Student: The target is survivin, or baculoviral IAP repeat-containing protein 5: MGASSLPPAWQLYLKDHRVSTFKNWPFLEGCACTPDRMAEAGFIHCPTENEPDLAQCFFCFKELEGWEPDDDPIEEHKKHSSGCAFLSVKKQFEELTLSEFLKLDKERAKNKIAKETNNKQKEFEETAKKVRCAIEQLAAAE

The starting design is a 72-residue minibinder: SSAAARRRRAQLIASLYIQAIAKLGIDSGLFARIVRRIRRAAETQDFASAIEAMDEIERIVREEKQRFVDAN

Computed backbone of the complex, before any changes:
């Protein structure tokens, strides 16, 4: 079955699909962190206006930025997300049995939920700080 | 009057906090009584009670985060 017939999240298990996410990436031939090397390490390119070199692992959702030409993407991934199961996969995607793939994808789904939960709690903590400050200002003005 | 304006501002600030709690997606039963305390504290401008209620919610949020970490 071709890659275009898979769900979008499952397509990211294919290195070539991850490579295709890199647009206007500044580190090309001669650098250690080329799009091919980034994709081999599990990264996709997720640029924002303020973070043009933001890359995220498709599996553990760890986000890294501030890339330098000599950075080794696999080593940076291990350093900042040592528990990522994608780093332990020895087979190409095509070589995985259905059982092996479903176990990996269950873990990826858990990682996604964990990332979303952490983001929600971070947003709550930011709002709570602002609200507490505002209440304290009202109390002092009394 | 300025007292009515401060009460309205307190109620708006409390509403923002309550909206932020709702976005967490945690079981609302854990927070229901505390949320009522926050609304009442804002209405009566009992800012000490509001802070105490916020402290309790933030403790529960930290405990729920720890349970999620422990389960995964």
């Amino acid at each position: 079955m071709g890659a275009s017939s898979l769900p979008p999240a499952w397509q990211l298990y294919l290195k070539d699909h991850r490579v295709s996410t890199f647009k206007n990436w500044p580190f090309l031939e001669g650098c250690a962190c080329t799009p091919d090397r980034m994709a081999e390490a599990g990264f996709i390119h997720c640029p924002t206006e303020n973070e043009p070199d933001l890359a995220q692992c498709f599996f553990c959702f760890k986000e890294l930025e501030g890339w330098e030409p000599d950075d080794d993407p696999i080593e940076e991934h291990k350093k900042h997300s040592s528990g990522c199961a994608f780093l332990s996969v020895k087979k190409q995607f095509e070589e995985l049995t259905l059982s092996e793939f479903l176990k990996l994808d269950k873990e990826r789904a858990k990682n996604k939920i964990a990332k979303e939960t952490n983001n929600k709690q971070k947003e709550f903590e930011e709002t709570a700080k602002k609200v507490r400050c505002a209440i304290e200002q009202l109390a002092a003005a009394e | 009057s300025s007292a009515a304006a401060r009460r309205r501002r307190a109620q708006l600030i409390a509403s923002l906090y309550i909206q932020a709690i709702a976005k967490l997606g945690i079981d609302s039963g854990l927070f229901a009584r505390i949320v009522r305390r926050i609304r009442r504290a804002a209405e009566t401008q009992d800012f000490a009670s509001a802070i105490e209620a916020m402290d309790e919610i933030e403790r529960i949020v930290r405990e729920e985060k720890q349970r999620f970490v422990d389960a995964n």

How does it sit?

Tutor: Its first and third helices lie along the target's C-terminal helix. The binder's Ile13, Tyr17 and Ile21 cover a hydrophobic strip including the target's Phe124, Val131 and Ile135, while its Asp55 and Glu58 form salt bridges with the target's Arg132. Every structure and binding effect here comes from computation, not experiment.

Student: Should I prioritize a candidate with arginine 9 to tryptophan, alanine 20 to glutamate and leucine 24 to glutamate?

Tutor: No, predicted binding falls sharply, and no reliable pose emerges. Ala20 and Leu24 both touch the target's Phe124, so charges there may be costly, though losing Arg9's contact with target Leu138 could contribute.

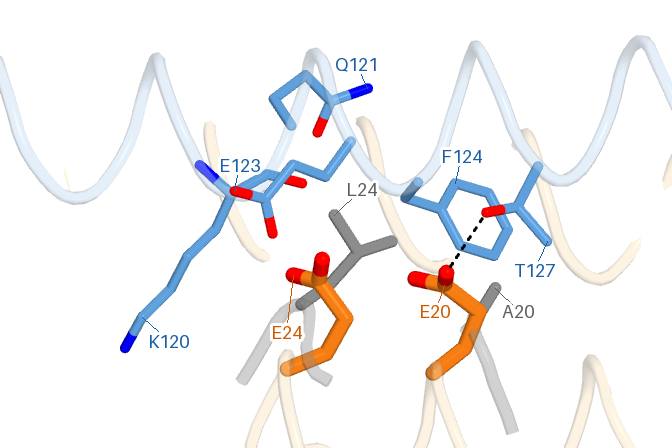
Alanine 20 to glutamate and leucine 24 to glutamate near target Lys120 and Phe124, with old side chains gray, new ones orange and target residues blue. Here and below, any dashes link polar atoms that lie close in one sampled model; the discussion ignores those that don't recur across predictions.

Student: What do tyrosine 17 to phenylalanine, leucine 24 to glutamine and lysine 65 to leucine do?

Tutor: They greatly weaken modelled binding, leaving the pose uncertain. Glutamine puts a polar group by the target's Phe124, but the other replacements also alter interface residues, so blame is unclear.

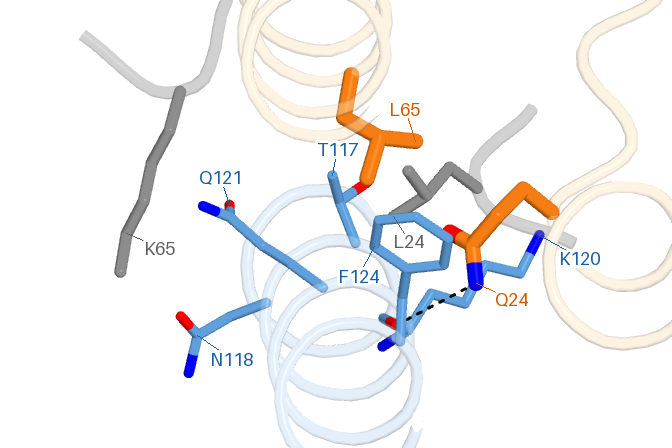
Leucine 24 to glutamine and lysine 65 to leucine near target Gln121 and Phe124.

Student: Do isoleucine 21 to leucine, lysine 23 to alanine and lysine 65 to phenylalanine leave binding intact?

Tutor: No, predicted binding is badly impaired. Leu21 still meets the target's Phe124, and Phe65 reaches its Thr117 and Gln121. The binder's Val61 loses Gln121 and position 23 stops grazing Lys120, but these small losses hardly explain the drop.

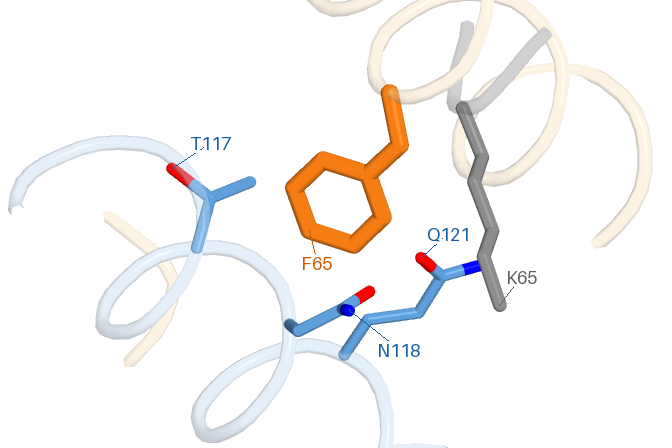
Lysine 65 to phenylalanine near target Thr117, Asn118 and Gln121.

Student: Are methionine 54 to valine and glutamate 58 to phenylalanine expected to increase affinity?

Tutor: No, a large decrease is expected, with no trustworthy pose. Valine may not reach the target's Val131 and Arg132 as methionine does, and phenylalanine cannot keep Glu58's salt bridge.

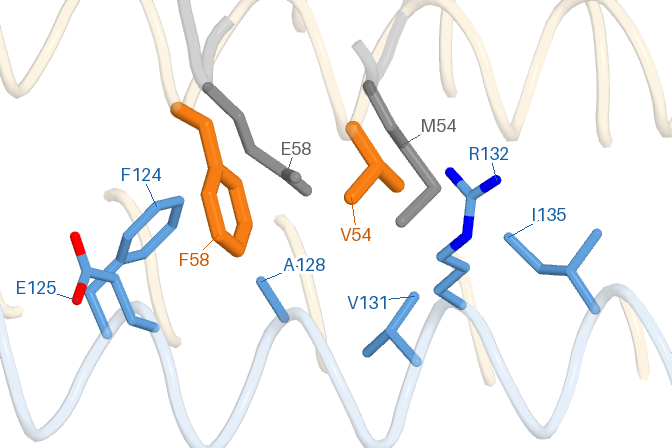
Methionine 54 to valine and glutamate 58 to phenylalanine near target Phe124, Val131 and Arg132.

Student: What would you expect from phenylalanine 68 to tryptophan?

Tutor: Expect roughly unchanged binding. Either ring rests on the target's Ile113 and Ala114, so extra bulk apparently adds little, and the binder's Ala20 slips off Phe124. The template, our best design so far, remains the starting one.

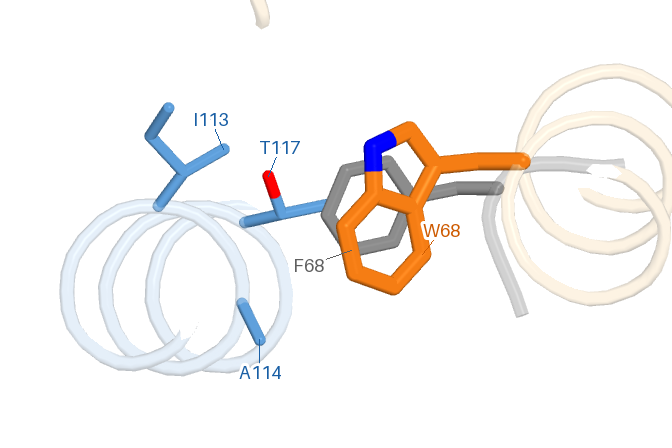
Phenylalanine 68 to tryptophan near target Ile113, Ala114 and Thr117.

Student: Do isoleucine 13 to tryptophan, leucine 24 to phenylalanine and lysine 65 to glutamine reduce affinity?

Tutor: Yes, computed affinity drops steeply, and the binder has no convincing placement. Ile13 nestles among the target's Val131, Ala134, Ile135 and Leu138, where tryptophan may be too large, though it is not tried alone.

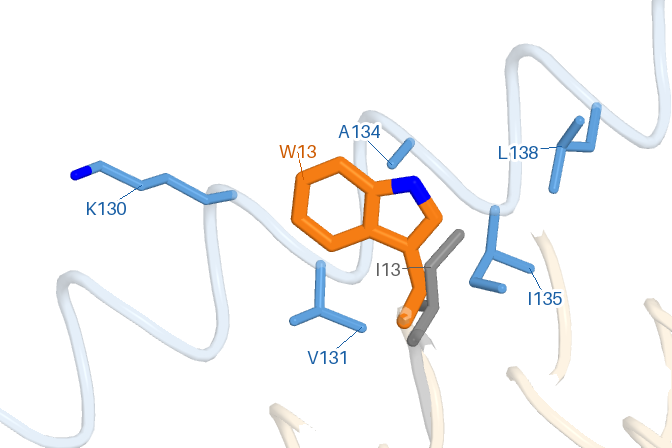
Isoleucine 13 to tryptophan near target Val131, Ala134, Ile135 and Leu138.

Student: Should I prioritize isoleucine 21 to arginine with aspartate 55 to tryptophan?

Tutor: No, predicted binding falls a long way, without a dependable pose. The pair puts charge beside the target's Phe124 and removes an acidic partner of its Arg132. Either could hurt.

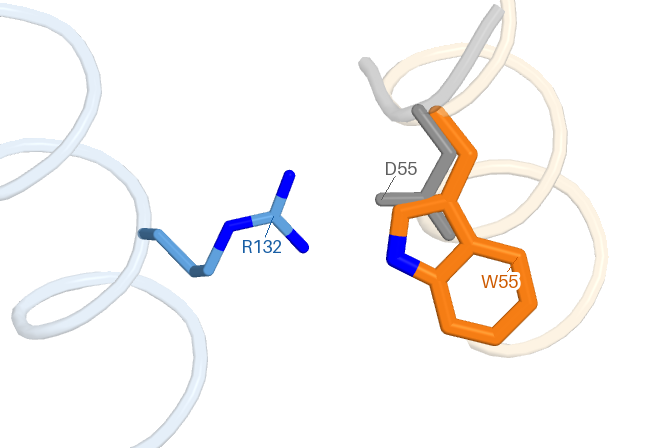
Aspartate 55 to tryptophan near target Arg132, with the variant laid onto the earlier design's pose.

Student: What do alanine 10 to valine, leucine 16 to serine and glutamine 45 to histidine do?

Tutor: They weaken modelled binding severely, and the pose becomes doubtful. The original residues only graze the target, so contacts offer little explanation. Perhaps the binder's own fold suffers.

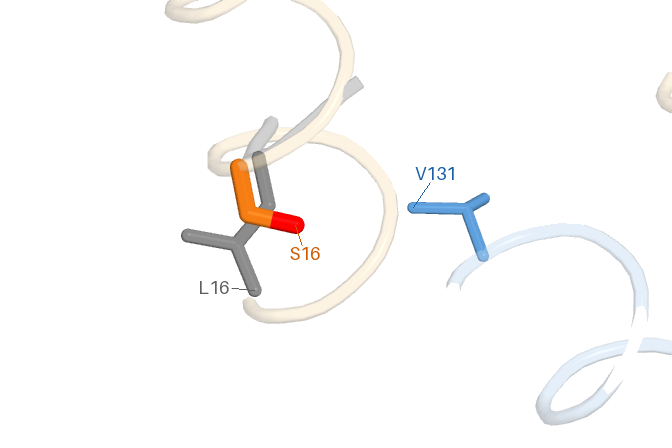
Leucine 16 to serine near target Val131.

Student: Do isoleucine 51 to aspartate, lysine 65 to asparagine and asparagine 72 to glutamine leave binding intact?

Tutor: Yes, and predicted binding improves, making this the template. Asn65 hydrogen-bonds to the target's Gln121, which lysine merely leaned on, and touches Thr117. Gln72 reaches target Ile113, and the binder's Val69 gains Ala114 and Thr117. Position 51 trades target Ile135 for a faint touch on Arg132. A snugger end of the third helix may explain the gain, but no replacement is isolated.

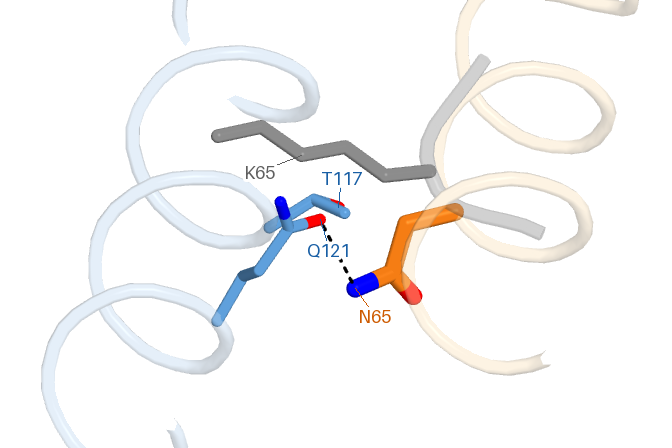
Lysine 65 to asparagine near target Thr117 and Gln121, with the old binder laid onto the new pose.

Student: Is glutamate 58 to arginine expected to increase affinity?

Tutor: No, a large decrease is expected, and no credible pose remains. Glu58 lies against the target's Phe124 and pairs with its Arg132, so reversing the charge probably turns attraction into repulsion.

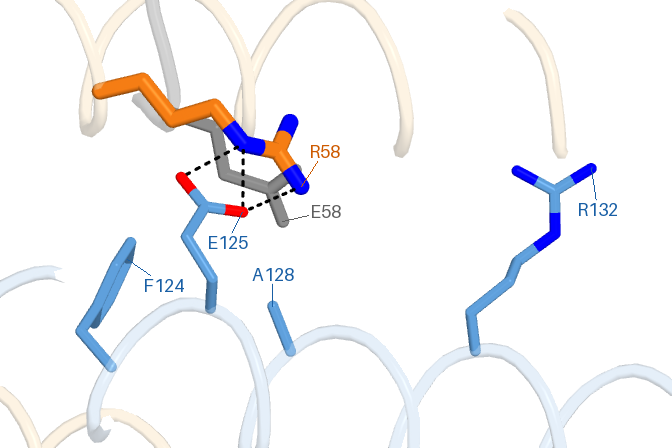
Glutamate 58 to arginine near target Phe124, Glu125 and Arg132.

Student: What would you expect from valine 69 to isoleucine?

Tutor: Expect stronger binding, probably, and the template takes it on. Both residues contact the target's Ala114 and Thr117. Isoleucine's extra carbon plausibly fills the space over these small side chains better.

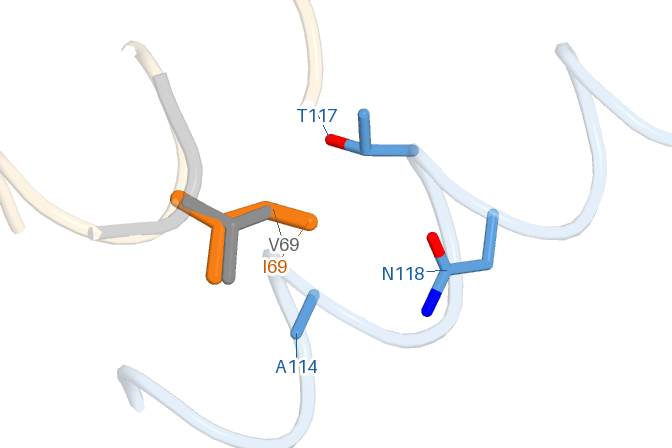
Valine 69 to isoleucine near target Ala114, Thr117 and Asn118.

Student: Do leucine 24 to isoleucine and methionine 54 to glutamate reduce affinity?

Tutor: No, predicted affinity rises, and both join the template. Glu54 keeps methionine's packing against the target's Arg132 and Ile135 and adds a salt bridge to Arg132. Ile24 adds target Glu123 and a backbone hydrogen bond to Lys120. These gains seem to outweigh the binder's Arg9 leaving Leu138 and its Ile13 leaving Val131 and Ala134.

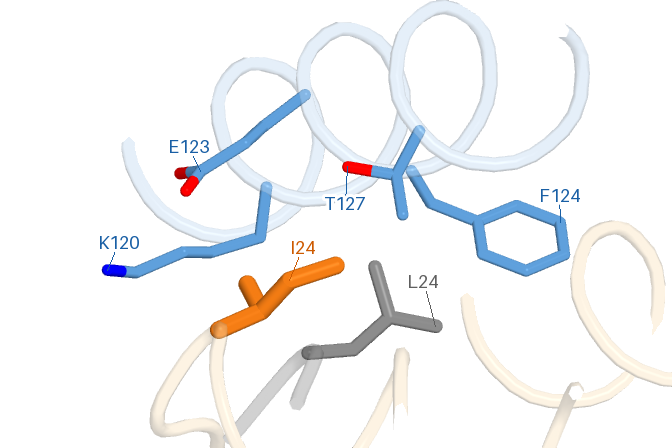
Leucine 24 to isoleucine near target Lys120, Glu123 and Phe124, with the old binder laid onto the new pose.

Student: Should I prioritize isoleucine 13 to threonine, glutamate 54 to tyrosine and glutamate 58 to glutamine?

Tutor: There is no particular reason to; predicted binding is about level, so the template stands. The binder's salt bridges to Arg132 vanish, including those from Asp51 and Asp55. However, Tyr54 lies across the target's Ala128, Lys129 and Arg132, Gln58 keeps Phe124, and Thr13 keeps Ile135, joined by Tyr17 and Ala50. Packing apparently can compensate for charge pairing.

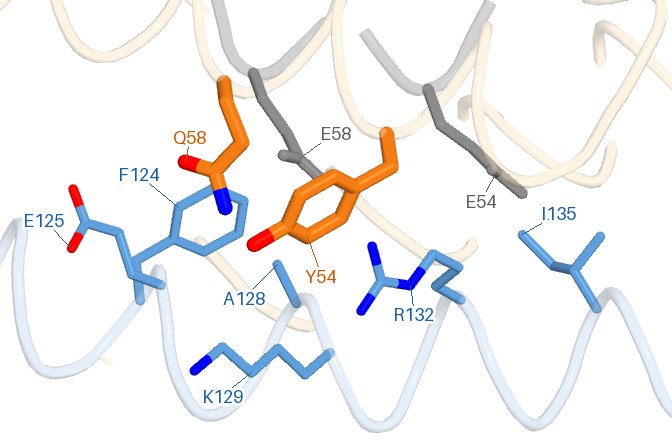
Glutamate 54 to tyrosine and glutamate 58 to glutamine near target Phe124, Ala128, Lys129 and Arg132.

Student: What do isoleucine 24 to leucine and glutamate 43 to aspartate do?

Tutor: Nothing notable; modelled binding holds steady, and neither is kept. Leu24 retains the backbone hydrogen bond to the target's Lys120, and position 43 makes no lasting contact. That hints that the earlier gain owes more to Glu54 than to Ile24.

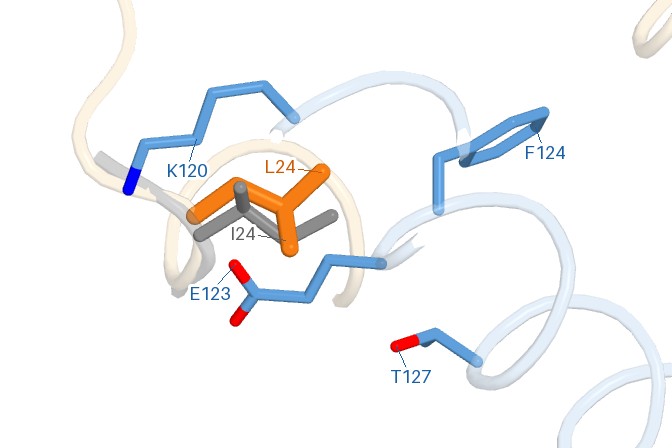
Isoleucine 24 to leucine near target Lys120, Glu123 and Phe124.

Student: Do glutamate 58 to arginine and valine 61 to glutamate leave binding intact?

Tutor: No, predicted binding suffers heavily. Arg58 pairs with the target's Glu125 but abandons Phe124, Ala128 and Arg132, while Glu61 puts charge against Phe124. The binder also loses Asp55's salt bridge and Ile24's hydrogen bond.

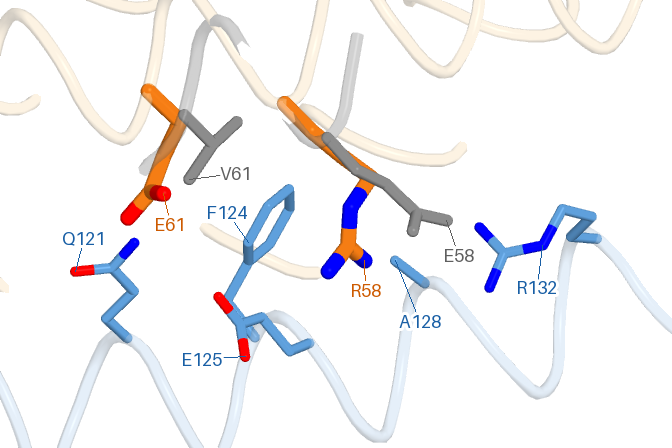
Glutamate 58 to arginine and valine 61 to glutamate near target Phe124, Glu125 and Arg132.

Student: Is valine 61 to alanine expected to increase affinity?

Tutor: No, a large decrease is expected. Alanine still touches the target's Phe124 but presumably covers too little of the ring. The binder's Phe68 also loses Ile113, and a new salt bridge from its Arg62 to Glu125 does not make up the difference.

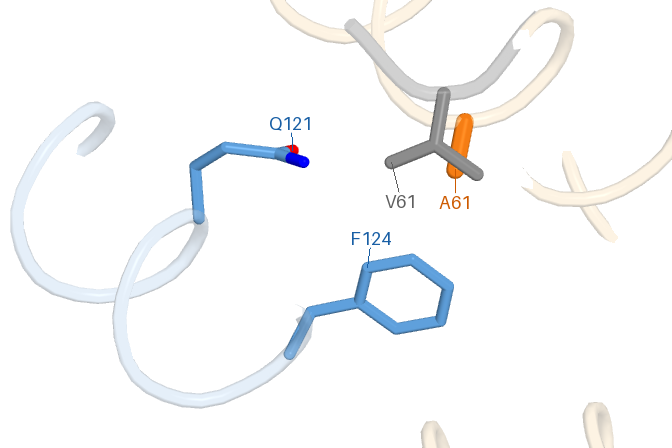
Valine 61 to alanine near target Gln121 and Phe124.

Student: What would you expect from isoleucine 21 to tryptophan, glutamate 54 to glutamine and isoleucine 69 to tyrosine?

Tutor: Expect much weaker binding. Trp21 hydrogen-bonds to the backbone of the target's Phe124, but the binder's Tyr17 and Glu58 lose that residue, perhaps through crowding. Gln54 gives up the Arg132 salt bridge, and Tyr69 loses target Ala114.

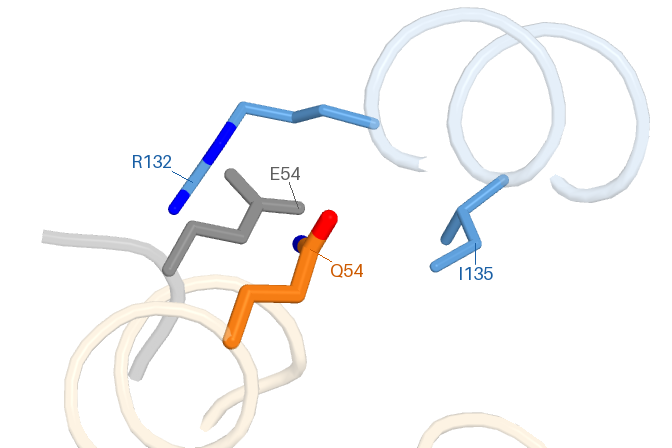
Glutamate 54 to glutamine near target Arg132 and Ile135.

Student: Which design is best overall?

Tutor: The template carrying Ile24, Asp51, Glu54, Asn65, Ile69 and Gln72. It is predicted to bind far better than the start, with a confidently modelled interface: SSAAARRRRAQLIASLYIQAIAKIGIDSGLFARIVRRIRRAAETQDFASADEAEDEIERIVREENQRFIDAQ

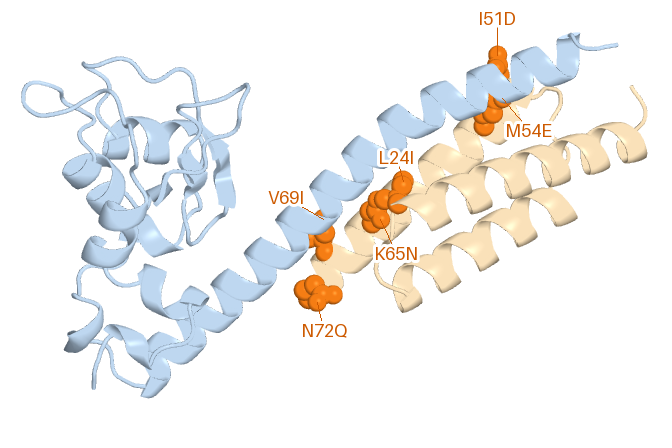
The final complex, with the target pale blue, the binder pale orange and side chains that differ from the start as orange spheres.

Student: So what does this target want from a binder?

Tutor: The predictions favor hydrophobic cover for the target's Phe124, from the binder's Tyr17, Ile21, Val61 and isoleucine or leucine at 24, with Ile13 and Leu16 on target Ile135. They favor acids at binder positions 51, 54, 55 and 58 around Arg132, although neutral residues that pack well can substitute at 54 and 58. Along the target's Ile113 to Gln121, they favor a hydrogen-bonding Asn65, an aromatic at 68, Ile69 and Gln72.

They most clearly disfavor arginine at 58 and shrinking Val61 to alanine. Added charge at 20, 21, 24 or 61, and bulky aromatics at 13, 21, 24 or 69, also look risky, though that evidence comes only from combined replacements.